# Designing a nanobody against a winged helix-turn-helix transcriptional regulator

The target is a winged helix-turn-helix transcriptional regulator, or possibly one domain of it: MVDRLANQVDKEARDLAVLRAVVAEGPIGIVRLSDRTDLPEHKVRYSLRMLENDGLVQPTPSGAVPADDIEDQVAAIDDGIDRLIDRIRSMQDVL

The starting binder is this nanobody, numbered sequentially along its chain: EVQLVESGGGLVQPGGSLRLSCTASGMDISHKKVGWYRQAPGNQRELAATIGKLGFPTYADSVKGRFTISRDKNTVYLQMNSLKPEDTAVYYCHLSVYLGGGLDENYWGQGTQVTVSS

The predicted pose of the binder on its target:
Amino acid sequence: MVDRLANQVDKEARDLAVLRAVVAEGPIGIVRLSDRTDLPEHKVRYSLRMLENDGLVQPTPSGAVPADDIEDQVAAIDDGIDRLIDRIRSMQDVL
Amino acid sequence: EVQLVESGGGLVQPGGSLRLSCTASGMDISHKKVGWYRQAPGNQRELAATIGKLGFPTYADSVKGRFTISRDKNTVYLQMNSLKPEDTAVYYCHLSVYLGGGLDENYWGQGTQVTVSS
Repeated sequence: MVDRLANQVDKEARDLAVLRAVVAEGPIGIVRLSDRTDLPEHKVRYSLRMLENDGLVQPTPSGAVPADDIEDQVAAIDDGIDRLIDRIRSMQDVL
Repeated sequence: EVQLVESGGGLVQPGGSLRLSCTASGMDISHKKVGWYRQAPGNQRELAATIGKLGFPTYADSVKGRFTISRDKNTVYLQMNSLKPEDTAVYYCHLSVYLGGGLDENYWGQGTQVTVSS
């Protein structure tokens, strides 16, 4: 039952790890991201596509860079994680 | 009990550098929101820099490119370069702990004075 939730959390954690590296070292390409995150290049490529779709990173000729409003977006992600923790706790009350 | 101990403040000439440190005890801060606020005389306390729970730094516009926040174990640092007289303030270490239900608990250091003057 909760395995699908756990799998989604793992996907989000990988995307966040890639995002952290882009914010810290951007412009940065897939090979260096793979080294920094210890993820295979195909997963890094997938994470970058998801992050781009979410408006968190932008491609450039020199590699991926953070979005212009990355600070506001990271603050929103931080708050969203707090809300998810509250919702997970609510599941424990049902169980 | 949580304690935040600041150091590194002082008097410096314009264009100079200082490095502030804040060591936390009583709690592991590696996944907490920590940072630095500052308050000049006659002004409200304002954010200078933070590291969020996910490790992302955020800076006030007035300090971007000059200040760098970092964290190593239970110590948070603020590297202040190219200091200006308007950076003169008491700098406070700040720790925010999420308690759940939309509530945060805030901890503050005693403050350390930074004075930029010729």

Nothing here is measured; all structures and outcomes are computed predictions.

## The CDR2 and CDR3 loops

If the binder changes only by Y to V at position 98 and G to S at position 102, does predicted binding stay the same? No, it decreases, so the starting design remains the baseline, the best design so far. CDR3 gives up an aromatic ring and a flexible glycine, but neither design can be placed reliably on the target, so contacts offer no explanation.

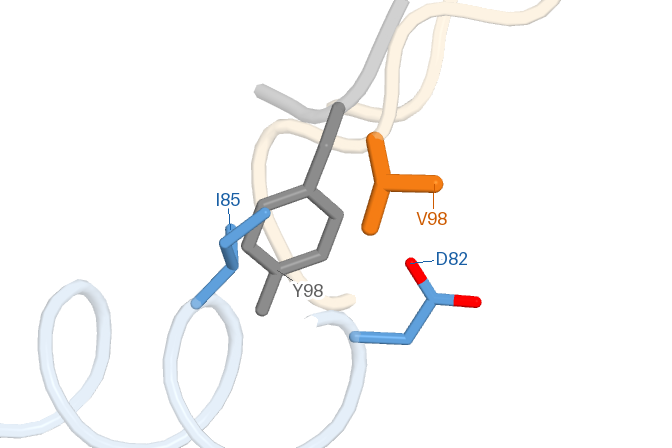
Y to V at position 98 near target D82 and I85, with the old binder laid onto the new pose, the old side chain gray, the new one orange and target residues blue. Each close-up shows one of several predicted models, with close polar atoms joined by dashes; the text follows the consensus of the predictions, so the two can differ.

Is K to L at position 53 harmful or helpful? Harmful, the prediction suggests. This CDR2 change replaces a positive charge with a hydrophobic side chain. Losing that charge may matter against a target rich in acidic residues, though the binder's placement is uncertain both before and after.

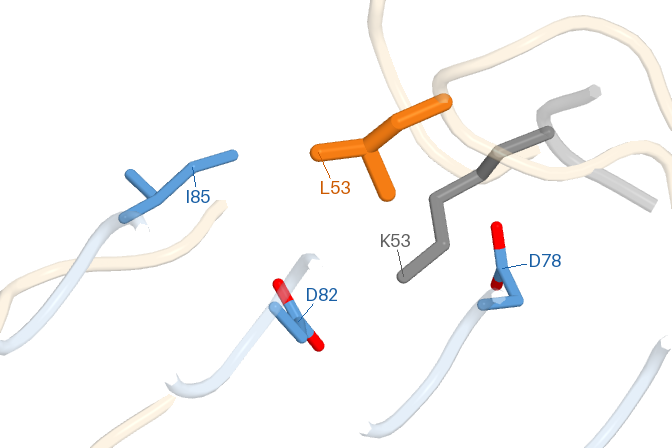
K to L at position 53, with target D78, D82 and I85.

How do Y to G at position 98, G to D at position 100 and G to H at position 102 alter recognition of the target? Predicted recognition worsens. CDR3 loses its tyrosine and gains an acid and a histidine, without settling on a site. The three effects cannot be separated.

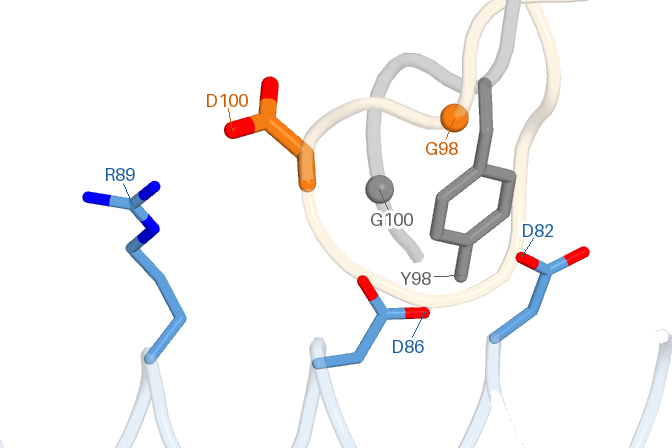
Y to G at position 98 and G to D at position 100, with target D82, D86 and R89.

Does the variant with F to D at position 56 and T to S at position 58 outperform the baseline? No, it is predicted to underperform. CDR2 sheds nonpolar surface at both positions, which might leave less to bury, but there is no dependable complex to check this against.

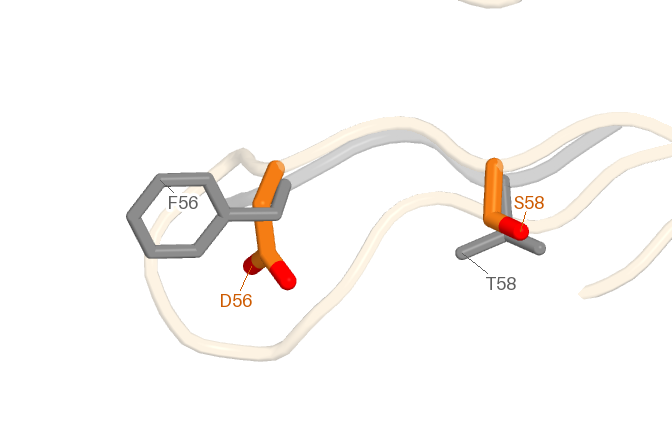
F to D at position 56 and T to S at position 58, with the old binder laid onto the new pose and no target residue close enough to draw.

With F to L at position 56, Y to S at position 59 and Y to N at position 98, would binding remain the same? No, it is expected to decrease. Three aromatic rings leave CDR2 and CDR3 at once. The binding arrangement stays unresolved, and no single loss can take the blame.

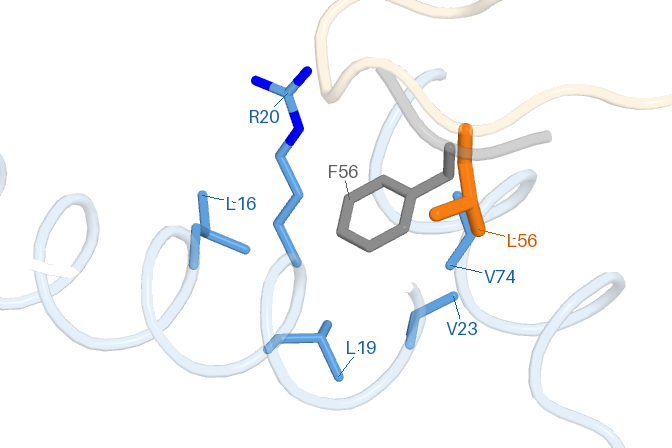
F to L at position 56, with target L16, L19, R20, V23 and V74.

Is pairing F to E at position 56 with G to K at position 101 harmful or helpful? Apparently harmful, as computed. An acid replaces the CDR2 ring while CDR3 gains a long, basic side chain. Again there are no trustworthy contacts to interpret, and the starting design stays.

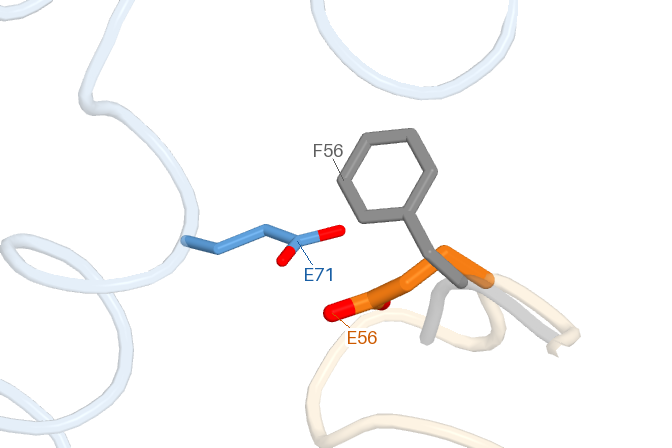
F to E at position 56 near target E71, with the old binder laid onto the new pose.

How does G to I at position 52 alter recognition? Predicted recognition improves greatly. With glycine here in CDR2, the binder has no clear placement; with isoleucine, it settles with the new side chain against target V74 and D78. The branched hydrocarbon probably fills space beside the valine and the nonpolar part of the aspartate, and it may also stiffen the loop. This variant becomes the baseline.

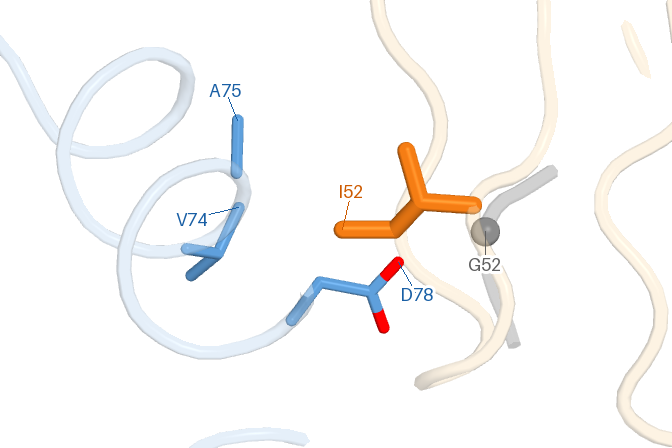
G to I at position 52, with target V74, A75 and D78.

Does a variant with T to H at position 58, Y to K at position 98 and G to K at position 101 outperform this baseline? No, its predicted binding is weaker. Binder H58 forms a hydrogen bond to target E71, where threonine only rests against it. However, K98 keeps just the contact with target D82, losing tyrosine's packing and hydrogen bond with target D86.

K101 merely grazes that same aspartate, in place of glycine's backbone hydrogen bond, and binder K53 loses its backbone bond to target D78. Extra positive charge seems a poor substitute for these specific contacts, even on an acidic helix.

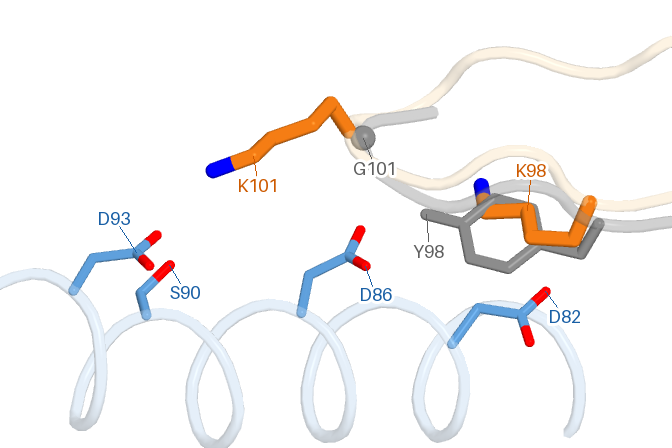
Y to K at position 98 and G to K at position 101, with target D82, D86, S90 and D93.

## Position 54 and the surrounding loops

If L to Q at position 54 is the only difference, does binding remain the same? No, it falls sharply in the prediction. Binder L54 lies against target I77, D78 and I81, while its backbone hydrogen-bonds to target R20 and D78. With glutamine, the complex is no longer well defined. Glutamine could offer the same backbone bonds, so the likely problem is a polar amide beside two isoleucines.

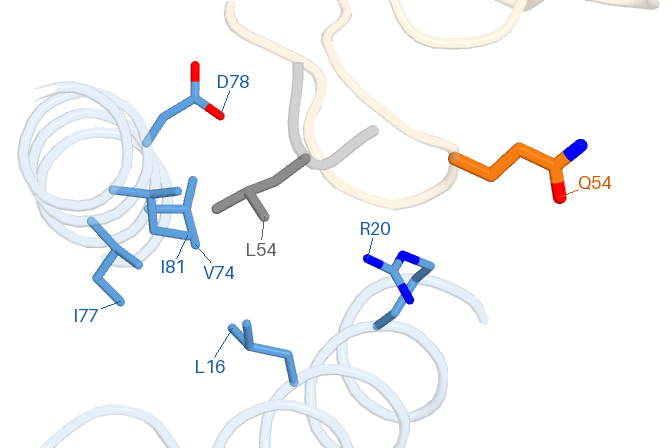
L to Q at position 54, laid onto the earlier design's pose, with target R20, I77, D78 and I81.

Is K to E at position 32 harmful or helpful? Neither, apparently: predicted binding is about the same. This CDR1 position makes no lasting contact with the target as either lysine or glutamate, which probably explains why it tolerates a charge reversal. The baseline keeps lysine.

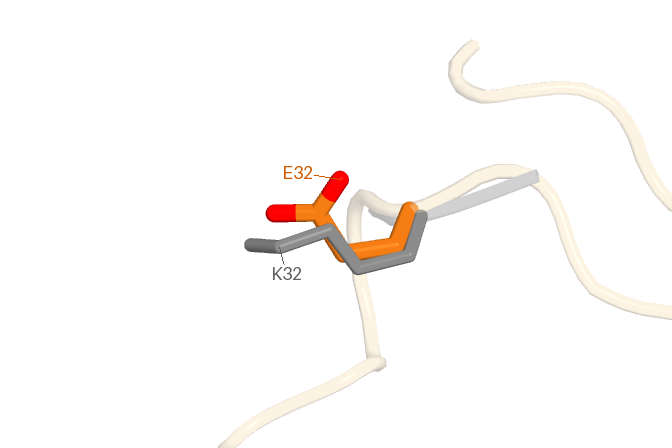
K to E at position 32, with no target residue close enough to draw.

How do Y to R at position 59, D to S at position 104 and N to H at position 106 alter recognition? Modelled recognition improves, and all three changes are carried forward. Binder Y59 only brushes target E71, whereas R59 makes a salt bridge and a backbone hydrogen bond with it. Binder K64 loses its own salt bridge to that glutamate.

Positions 104 and 106 in CDR3 have no stable target contacts before or after. Arginine offers the most visible explanation, but it is not tested alone, and removing an acid from the binder could also help.

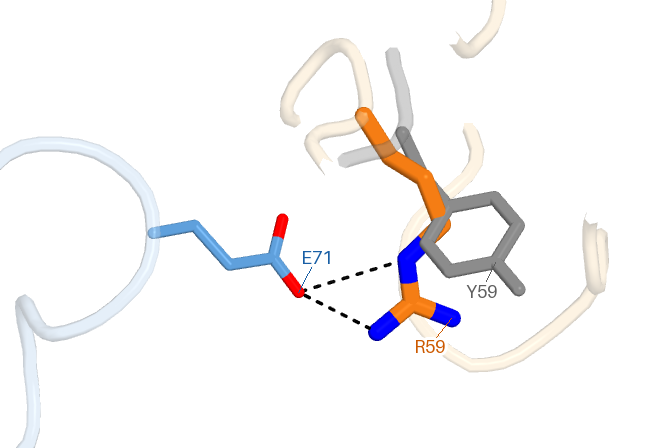
Y to R at position 59, with target E71.

## CDR2 opposite target V74 and D78

Does the variant with I to K at position 52 and G to R at position 100 outperform the baseline? No, it is predicted to do far worse and has no reliable placement. In the baseline, I52 presses against target V74 and D78, while G100 scarcely reaches target D86. Lysine might seem a match for the nearby aspartate, but its charge probably sits poorly beside valine. The arginine may contribute too.

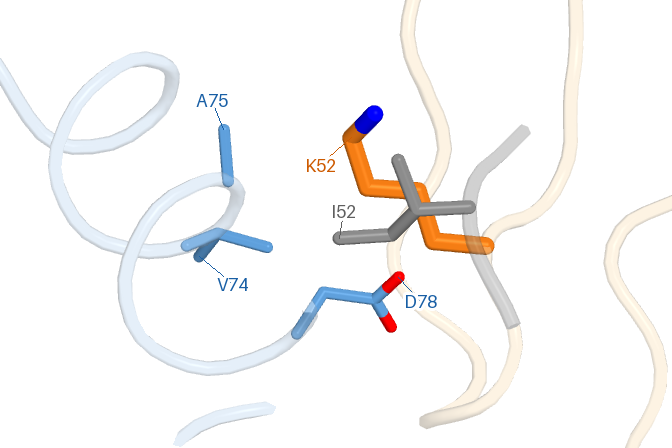
I to K at position 52, with target V74, A75 and D78.

Would binding stay the same with I to R at position 52, T to S at position 58 and G to K at position 102? No, predicted binding drops steeply, and the docking becomes uncertain. The changes affect I52's packing, T58's contact with target E71 and G102's glancing contact with target D86. The result fits a preference for hydrocarbon at position 52, without isolating it.

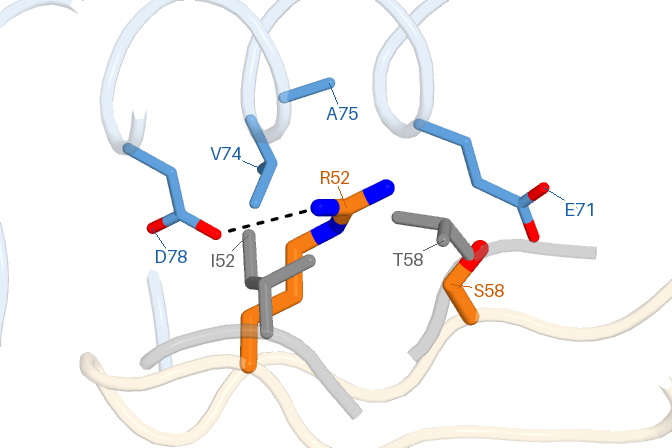
I to R at position 52 and T to S at position 58, with target E71, V74, A75 and D78.

Is combining L to V at position 54 with R to Y at position 59 harmful or helpful? Very harmful in the prediction, which loses its clear binding arrangement. Tyrosine cannot make arginine's salt bridge to target E71, yet an earlier baseline docks with Y59. Suspicion therefore leans toward valine, which is hydrophobic but perhaps too short to reach target I77 and I81.

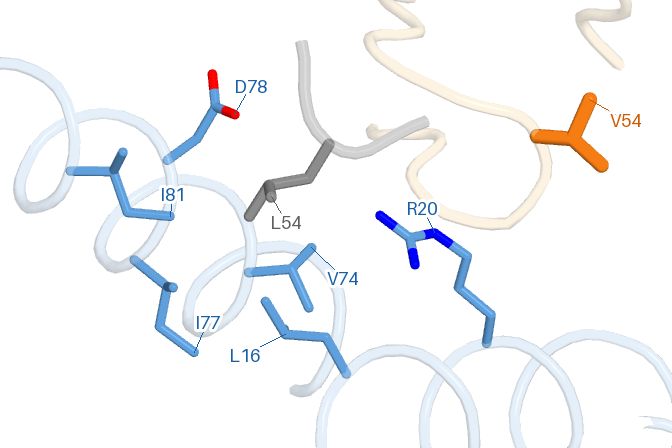
L to V at position 54, laid onto the earlier design's pose, with target R20, I77, D78 and I81.

How do I to N at position 52, L to P at position 54 and G to D at position 101 alter recognition? Computed recognition worsens greatly, leaving no settled complex. Each change has a plausible cost. Asparagine brings polarity beside target V74, proline constrains a backbone that bonds to target R20 and D78, and aspartate puts a like charge where G101 bonds to target D86.

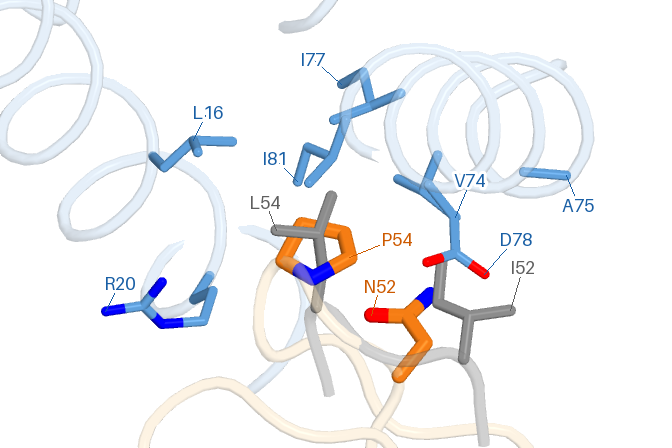
L to P at position 54 and I to N at position 52, with target R20, V74, I77, D78 and I81.

## CDR2 from target E71 across to R20

Does the variant with K to E at position 32 and T to H at position 58 outperform the baseline? Yes, it is predicted to bind better, and both changes are kept. Binder T58 contacts only target E71; H58 also reaches target A75 and hydrogen-bonds to target D72. Binder I52 gains contact with that alanine too, though K53 loses a salt bridge to target D78.

Histidine, a ring that can both pack and hydrogen-bond, is the likelier source of the gain. E32 still makes no stable contact and is neutral when tried alone. The earlier variant containing H58 may have been held back by its CDR3 lysines.

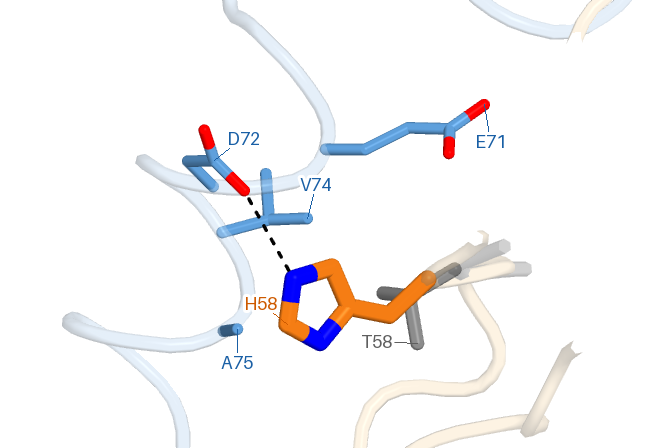
T to H at position 58, with target E71, D72, V74 and A75.

If R to N at position 59 and G to Y at position 100 are the only differences, does binding hold? No, it is expected to decrease greatly, and the binder's position becomes unclear. Asparagine is short and neutral, so it cannot reproduce R59's salt bridge to target E71. Tyrosine adds bulk where G100 just skims target D86. Either change, or both, could be responsible.

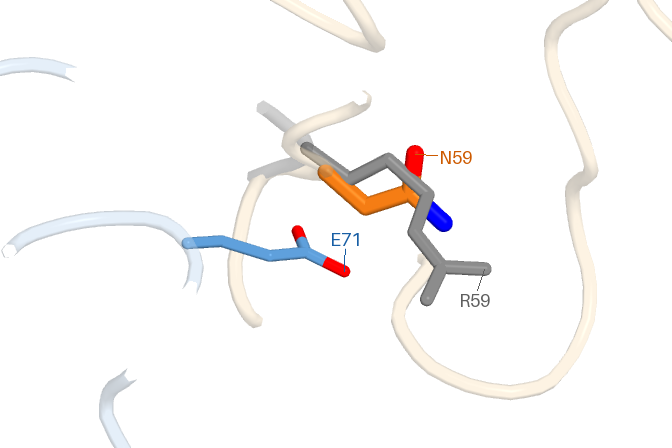
R to N at position 59, laid onto the earlier design's pose, with target E71.

Is F to Y at position 56 harmful or helpful? Harmful, according to the prediction. Binder F56 nestles against target L19, R20, V23 and V74. Tyrosine loses the leucine contact, and binder L54 also loses touch with target I77. The added hydroxyl probably fits this largely nonpolar patch poorly and shifts the loop.

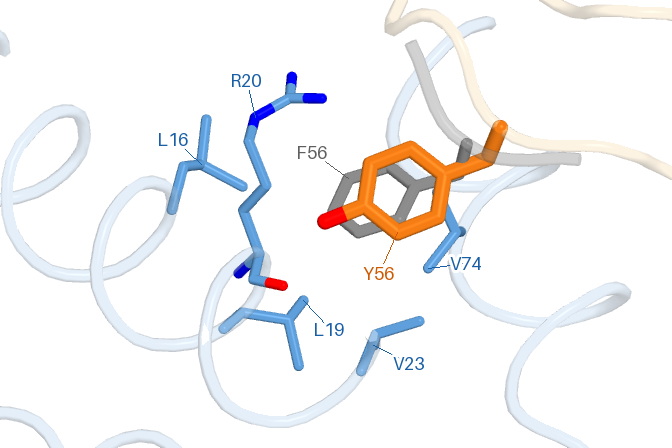
F to Y at position 56, with target L16, L19, R20, V23 and V74.

How do L to R at position 54 and Y to N at position 98 alter recognition? Predicted recognition becomes far worse. Binder R54 keeps the backbone bond to target R20 but none of leucine's contacts with target I77, D78 and I81. N98 hydrogen-bonds to target D82, giving up tyrosine's packing and its bond to target D86.

Binder P57 gains contact with target E71, but K53 loses its backbone bond to target D78 and F56 leaves target L19. Lost packing in both loops is the probable cause.

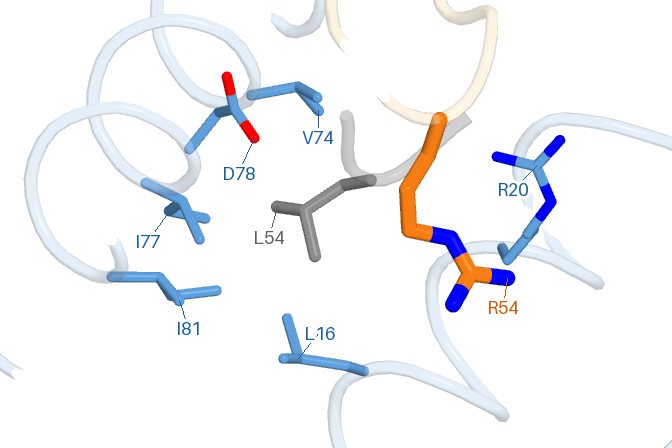
L to R at position 54, with target L16, R20, V74, I77, D78 and I81.

## The whole interface

The best design carries I52, H58, R59, E32, S104 and H106, and is predicted to bind far better than the start, with a confidently modelled interface: EVQLVESGGGLVQPGGSLRLSCTASGMDISHEKVGWYRQAPGNQRELAATIIKLGFPHRADSVKGRFTISRDKNTVYLQMNSLKPEDTAVYYCHLSVYLGGGLSEHYWGQGTQVTVSS

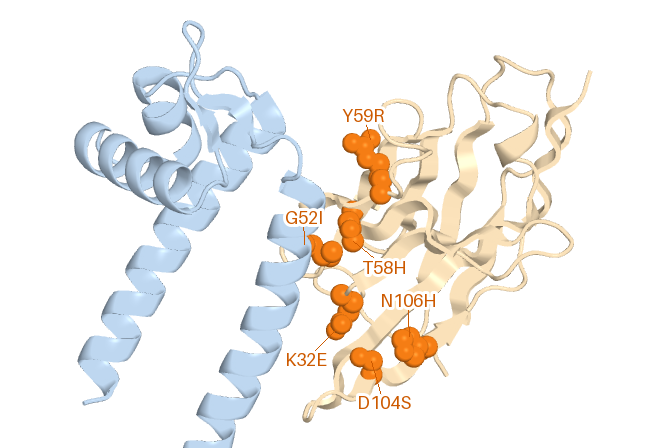
The final complex, with the target pale blue, the binder pale orange and side chains that differ from the start as orange spheres.

What does this target want from a binder? The predictions favor a hydrophobic CDR2 core laid against its helices: I52 on target V74, A75 and D78, L54 on target I77 and I81, and F56 on target L19, R20, V23 and V74.

Around that core, they favor well-placed partners for the target's acids. Binder R59 and K53 supply positive charges for target E71 and D82, respectively, and H58 hydrogen-bonds to target D72. In CDR3, the aromatic Y98 and the backbone of G101 engage target D86. Most of these polar positions are tested only in combination, so their individual worth is less certain.

The predictions argue against polar or charged side chains at positions 52, 54 and 56, down to a single added hydroxyl at 56. They also disfavor variants that shorten L54, remove the charge of K53 or R59, replace Y98, or put larger residues in place of the CDR3 glycines, even positively charged ones.